# A nanobody interface on a cupin barrel protein

The target is a cupin 2 conserved barrel domain-containing protein from Intrasporangiaceae. The site spans several strands and their neighboring loops.

Target sequence: MAEGISIGGRPAEDAPAPWEAIPSEPGAPAVVDLTAYGEGLLAQARADARGKASAPVLKSERQRALLVALTVGAGLAEHSSPPAASLHVLSGRFRLYAGDVEWICGPGQLVAIPPERHAVDCLEDGVFLLTVTPPARS

Starting nanobody: QVQLVESGGGLVRTGGSLRLSCAASGSTFGLGTAKWYRQAPGLQREWIATIYGDGDTDYASSVEGRFTGSRENEETVYLYLNNLEPEDTAVYYCEVFILGEIDIYWGQGTQVTVSS

In silico complex, binder last:
């Protein structure tokens, strides 16, 4: 196992976490174990006063992915998405909602995030993968 | 740690213009909804503009038609202040949802002073 990936713990104080590392663009990316990453992030979210933690797992000019862990009662406040986004649940259960419409997603389920203003509630502690296409440069 | 920095404030005469900016330091993964507020000494913060992730905008009636919000890129938003009046004097703050942090952050503020 490469240094800096740990489950239930933090890397050495001065070393960057492996998930803070480089976008995949310039070279061959390392394989990301989303299950192991997710377990570590969920431990962080449970220790966090706001009940949440996240880590970039893919960053390139046209594609970005963020792993997000939430605990029950935590969520993502209402906001607008970039032009294309999806939410893929790895564990737990989440409510995505926009106005009066909601989608309940559990493990293995994927939902396209609506372009309207939306929010996410955590119904059961867990982890989801957020994939987005960044807006074009102006 | 991620910080938001407002800049572009200063001293201008009545009728003048300024461009405020709100830029994130560090890797943000992108900015979501941004809001601008202002606060004169001893008063509560007043919402003045919202710039949504899709570029749509809303304004408080006190500034509509004079102030314009926009996005420069995925890490910077602007607020253009036109036809400034002495009552626009305040510290201006941005509040931004930072995608990579999945949270809302505030800047330290930038002072705008409008003289007669």
């Amino acid at each position: 196992m490469a240094e800096g990936i740990s489950i239930g713990g933090r890397p050495a104080e001065d070393a960057p976490a492996p998930w803070e590392a480089i976008p995949s663009e310039p070279g061959a990316p390392a394989v990301v174990d989303l299950t192991a990453y997710g377990e570590g992030l969920l431990a962080q979210a449970r220790a966090d006063a706001r009940g949440k933690a996240s880590a970039p797992v893919l960053k390139s000019e046209r594609q970005r992915a963020l792993l997000v862990a939430l605990t029950v009662g935590a969520g993502l406040a209402e906001h607008s998405s970039p032009p294309a986004a999806s939410l893929h649940v790895l564990s737990g259960r989440f409510r995505l909602y926009a106005g009066d419409v909601e989608w309940i997603c559990g493990p293995g389920q994927l939902v396209a995030i609506p372009p309207e203003r939306h929010a996410v509630d955590c119904l059961e502690d867990g982890v989801f993968l957020l994939t987005v296409t960044p807006p074009a440069r102006s | 740690q991620v910080q938001l920095v407002e800049s572009g404030g200063g001293l201008v005469r009545t009728g003048g213009s300024l461009r405020l900016s709100c830029a994130a330091s560090g890797s943000t993964f992108g900015l979501g909804t941004a809001k601008w507020y202002r606060q004169a000494p001893g008063l509560q913060r007043e919402w003045i503009a919202t710039i949504y992730g899709d570029g749509d905008t809303d304004y408080a009636s006190s500034v509509e038609g004079r102030f314009t919000g926009s996005r420069e890129n995925e890490e910077t938003v602007y607020l253009y202040l036109n036809n400034l009046e002495p009552e626009d004097t305040a510290v201006y703050y941005c509040e931004v949802f930072i995608l990579g942090e999945i949270d809302i952050y505030w800047g330290q503020g930038t002072q705008v002073t409008v003289s007669s």

All structures and binding outcomes here are computed predictions, not measurements. Numbering is sequential along each chain rather than by an antibody scheme. Substitutions always refer to the binder, and each trial is compared with the template, the best design so far.

## CDR1 and its neighboring loops

In trial 1, S27N with Y52V is predicted to roughly preserve affinity, and the template stays. Binder position 27 loses its hydrogen bond to target Lys59, and position 52 gives up target Arg117 and only grazes Ser81. Neither lost interaction appears essential.

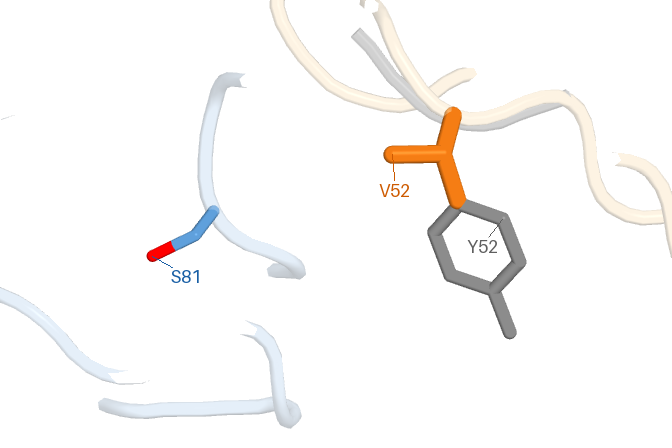
Y52V is shown near target Ser81, with the old binder overlaid on the new pose (old side chain gray, new orange, target blue). Here and below, any dashes link polar atoms that lie close in one sampled model; a bond that most other predictions lack is treated as absent in the text.

For L31I in trial 2, modelled affinity improves, and the variant becomes the template. Neither side chain touches the target steadily. Binder Thr28 gains packing on target Pro56, and binder Ile102 on target Ala53, suggesting an indirect effect.

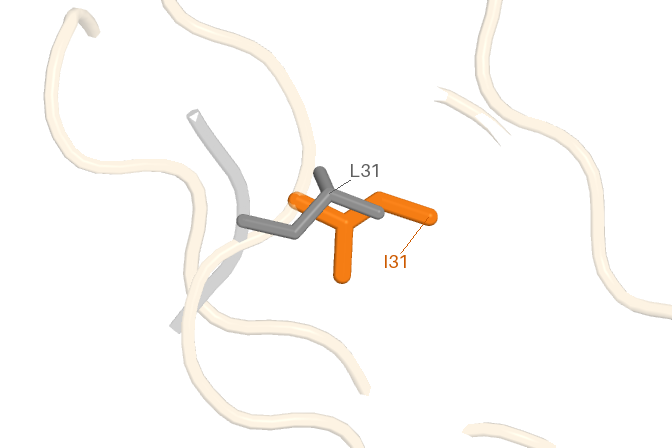
L31I is shown with no target residue close enough to draw.

In trial 3, F29D with I102M is predicted to weaken binding sharply, leaving no reliable pose. In the template, binder Phe29 lies against target Pro56, Lys59, Arg64, Ala65 and Leu66, while binder Ile102 contacts a patch including target Val68 and Leu76. Aspartate is probably a poor replacement for a packed ring, although methionine may share the cost.

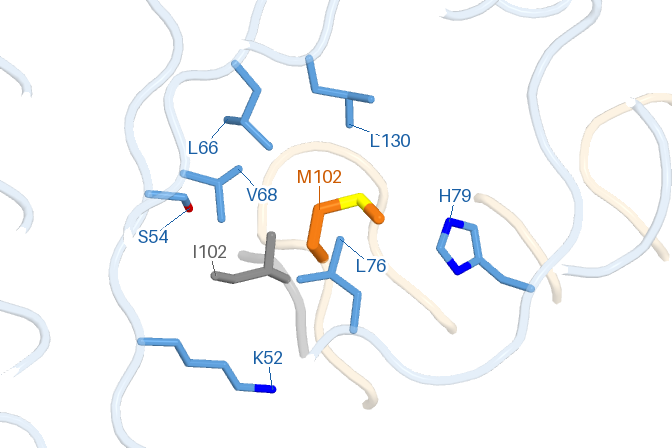
I102M is overlaid on the earlier pose, near target Lys52, Val68 and Leu76.

Trial 4 introduces G32L and T33E, and predicted affinity rises greatly, so both are carried forward. Where glycine made no steady contact, binder Leu32 packs on target Pro82 and Pro135. Binder Glu33 keeps threonine's hydrogen bonds to target Ser80 and adds a salt bridge with Arg117. Nearby, CDR2 forms backbone hydrogen bonds with target Ser81 and Ala136. Nonpolar packing and charge pairing plausibly both contribute.

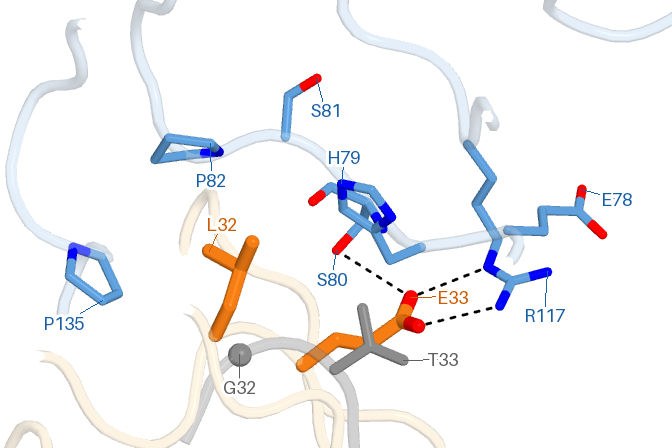
G32L and T33E are shown with target Ser80, Pro82, Arg117 and Pro135.

## CDR2 and CDR3

In trial 5, the binder bearing Y52G and D103Y is expected to bind far less tightly than the template. Position 52 no longer packs on target Ser80. Binder Tyr103 lacks aspartate's salt bridges to target Arg50 and Lys52, and only brushes Arg10 in a shifted pose. Removing an acid from this basic patch is a likely cause.

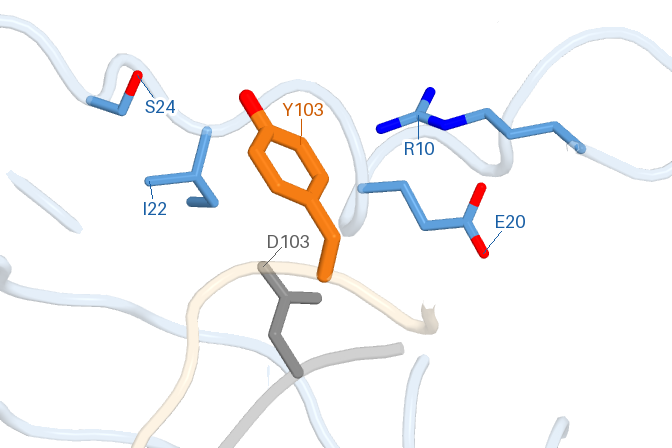
D103Y is shown near target Arg10, Glu20 and Ile22, with the old binder overlaid on the new pose.

Trial 6 combines Y52G, D54E, L99Y and I104L; predicted affinity improves, giving a new template. Binder position 99 trades packing on target Leu66 for packing on Val132 and Pro135 and a hydrogen bond to Arg64, a role suited to tyrosine's ring and hydroxyl. Binder Glu54 exchanges a backbone bond with target Ser81 for contact with Pro83, while Gly52 and Leu104 make little contact. No substitution is isolated, but tolerance of Y52G here points toward D103Y in trial 5.

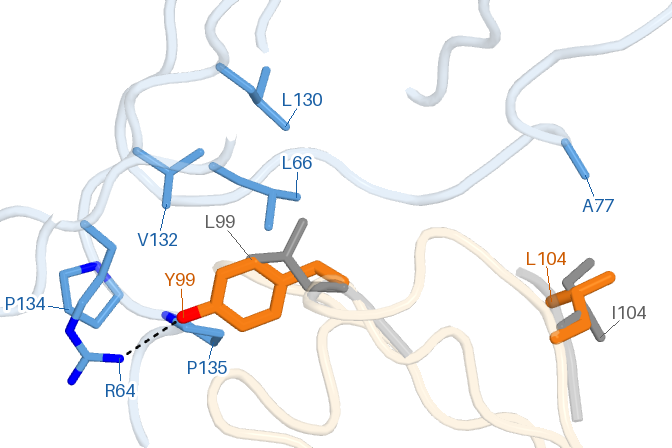
L99Y and I104L are shown with target Arg64, Ala77, Val132 and Pro135.

In trial 7, F29E with G53M is predicted to be strongly affinity-lowering, with no dependable pose. The substitutions remove the binder's Phe29 ring and enlarge Gly53, whose backbone bonds to target Ser80 and Ala136. Either a misplaced charge or crowding could account for this.

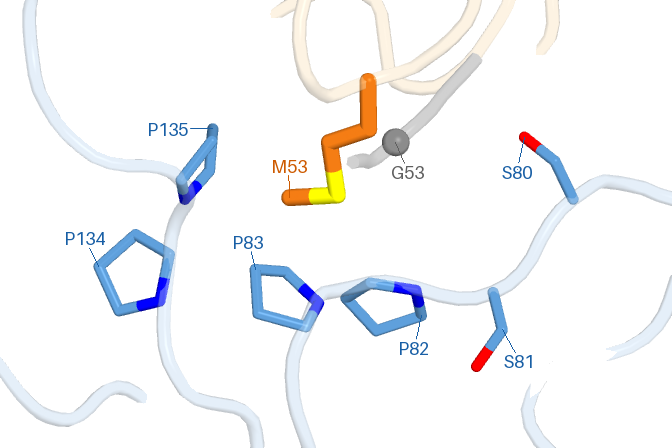
G53M is shown beside target Ser80, Ser81, Pro82 and Pro135.

For E54S with I102V in trial 8, computed affinity improves, and both enter the template. Binder Ser54 leaves target Pro83 and hydrogen-bonds to the backbone of Ser81 and Pro82, as a short polar side chain can. Binder Val102 loses isoleucine's packing on target Lys52 and Ser54 but keeps Val68, Leu76 and the backbone bond to Lys52. Binder Asp103 now also packs on that lysine.

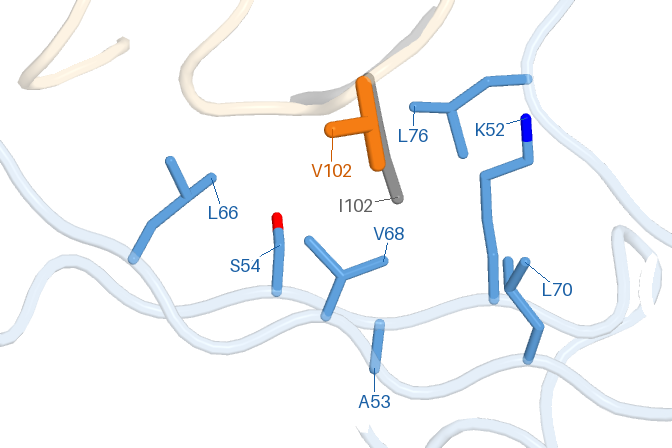
I102V is shown among target Lys52, Ser54, Val68 and Leu76.

In trial 9, with G52L, G55L, E101M and Y105K, modelled binding deteriorates severely and no convincing pose emerges. All four original residues contact the target only lightly, so lost contacts do not explain the result.

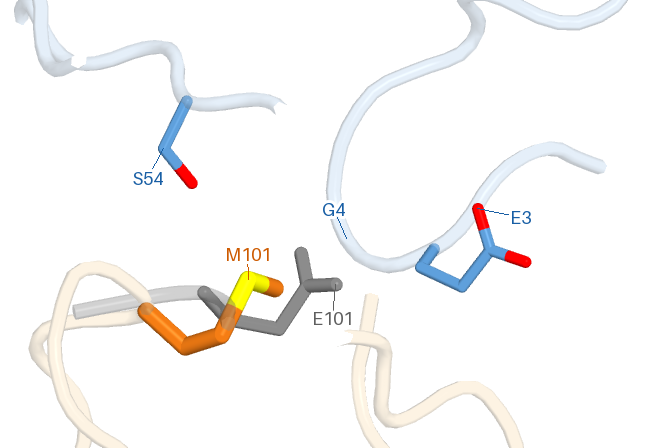
E101M is shown near target Glu3, Gly4 and Ser54.

## The proline-rich loops and adjoining strands

Trial 10 introduces L32Y, and predicted affinity falls steeply. Binder Tyr32 retains target Pro82 and Pro135, loses His79, and reaches Val132, Pro134 and the Thr133 backbone. Meanwhile, binder Tyr99 loses its contacts with target Arg64 and Pro135. The larger ring seems to crowd its neighbor, so added contacts need not help.

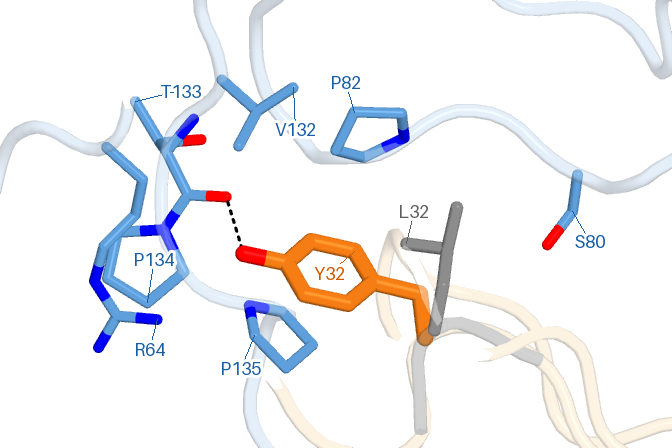
L32Y is shown with target Pro82, Val132, Thr133, Pro134 and Pro135.

In trial 11, the binder bearing L32F, E33N, S54F and G100S is predicted to engage the target much less tightly. Binder Phe32 packs much as tyrosine did, and neutral Asn33 forfeits the salt bridge to target Arg117. Binder Phe54 replaces hydrogen bonds with packing on target prolines, while Ser100 keeps its backbone bond to target Ser54. Any of the first three could be costly.

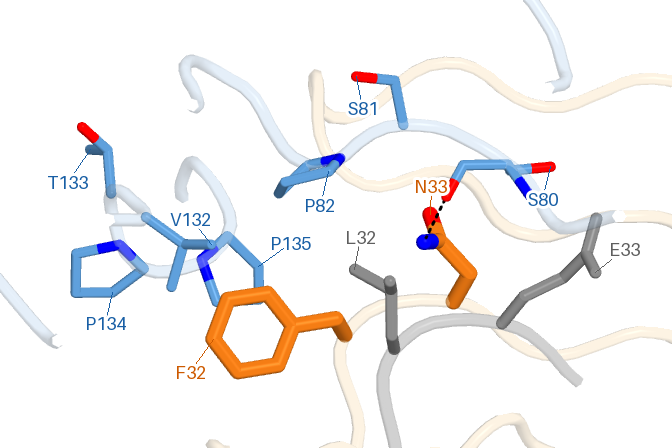
L32F and E33N are shown with target Ser80, Pro82, Val132 and Pro135.

Trial 12 restores two earlier residues through E33T and V102I, and expected affinity is diminished. Binder Thr33 hydrogen-bonds to target Ser80 but no longer pairs with Arg117. Binder Ile102 regains packing on target Lys52 and Ser54, while Asp103 stops packing on that lysine. The missing salt bridge is a plausible, though not isolated, cause.

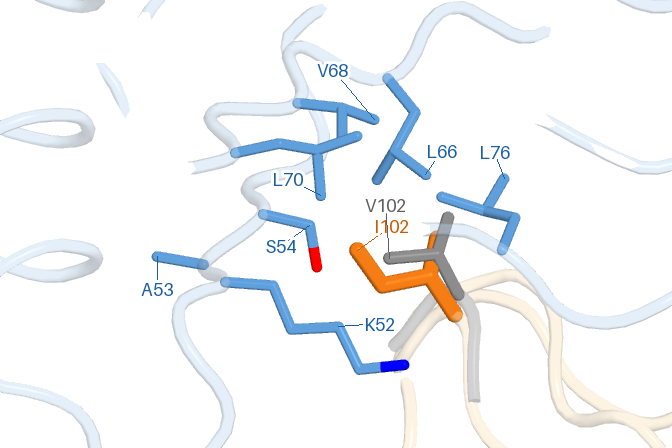
V102I is shown among target Lys52, Ser54, Val68 and Leu76.

In trial 13, F29I, F97E, Y99E and E101D together are predicted to lower affinity greatly. The pose shifts, and binder Ile29 leaves the patch around target Pro56 for Val132. Binder Glu97 gains a salt bridge to target Arg117 but loses Leu76, Glu99 only skims target Leu66, and Asp101 has no steady partner. The new charge pair apparently cannot offset the lost aromatic packing.

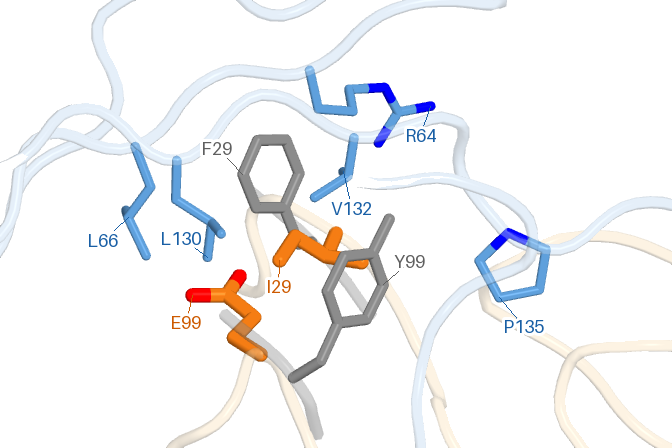
F29I and Y99E are shown near target Arg64, Leu66 and Val132, with the old binder overlaid on the new pose.

For G53I, S54K, G55T and G100S in trial 14, modelled affinity declines sharply. Binder Ile53 packs on target Ser80 and Pro135 but loses glycine's backbone bonds, and binder Lys54 loses serine's bonds to target Ser81 and Pro82. Binder Thr55 makes no steady contact, and Ser100 keeps its backbone bond. Larger side chains probably hold CDR2 away from the target backbone.

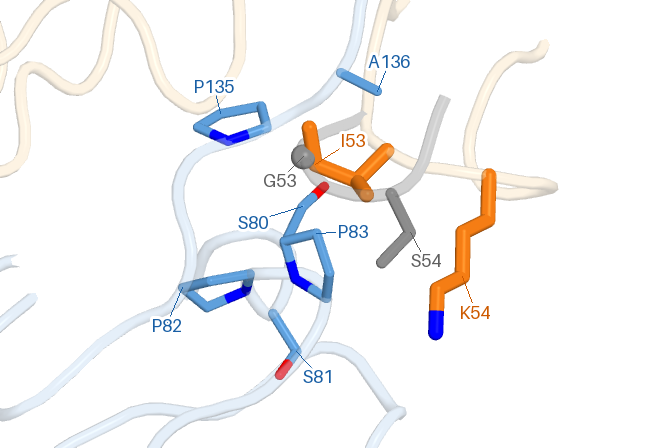
G53I and S54K are shown with target Ser80, Ser81, Pro82 and Ala136.

With T28V in trial 15, predicted binding is essentially unchanged, and the template stays. Valine packs on target Pro56 and Lys59 as threonine does, suggesting the hydroxyl is dispensable.

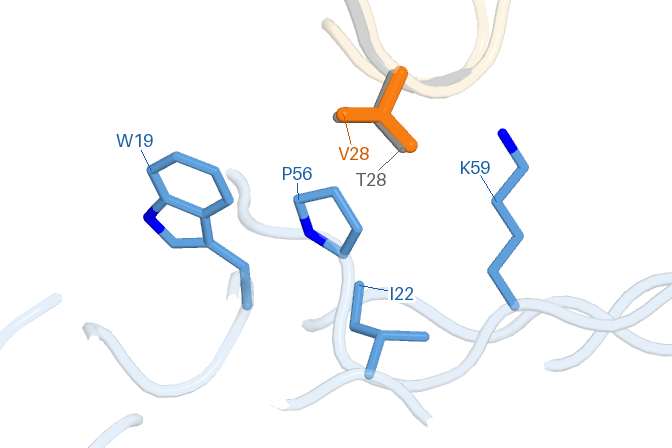
T28V is shown beside target Pro56 and Lys59.

## What the predictions favor

The best design comes from trial 8 and carries L31I, G32L, T33E, Y52G, D54S, L99Y, I102V and I104L. It is predicted to bind far better than the starting nanobody, with a confidently modelled interface.

Final sequence: QVQLVESGGGLVRTGGSLRLSCAASGSTFGILEAKWYRQAPGLQREWIATIGGSGDTDYASSVEGRFTGSRENEETVYLYLNNLEPEDTAVYYCEVFIYGEVDLYWGQGTQVTVSS

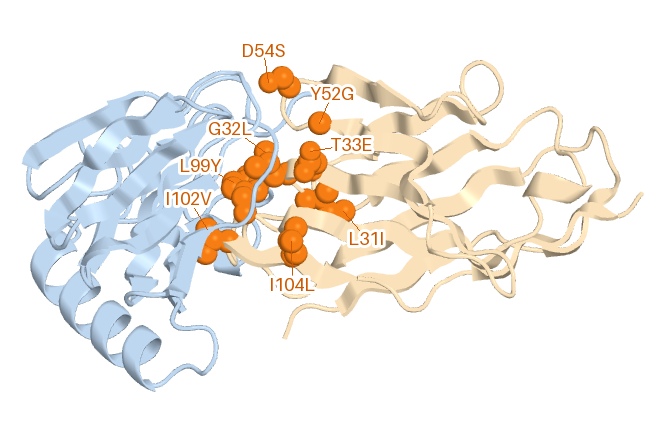
The final complex is shown with the target pale blue, the binder pale orange and side chains that differ from the start as orange spheres.

The predictions favor nonpolar packing flanked by acids. Binder Phe29 covers target Pro56 and Leu66, Phe97 meets target Leu76 and His79, and Tyr99 bridges target Arg64 and Pro135. Compact aliphatic side chains suit the remaining patches, with binder Leu32 on target Pro82 and Pro135, and Val102 on target Val68 and Leu76. Binder Glu33, Glu74 and Asp103 pair with target Arg117, Arg64 and the Arg50/Lys52 patch, respectively. In CDR2, small Gly53 and Ser54 allow backbone hydrogen bonding.

The predictions disfavor an aromatic ring at binder position 32, most clearly tyrosine. With less certainty, because these changes come in combinations, they also argue against acids at 29, 97 or 99, bulk at 53 or 54, and removing the negative charge at 33 or 103.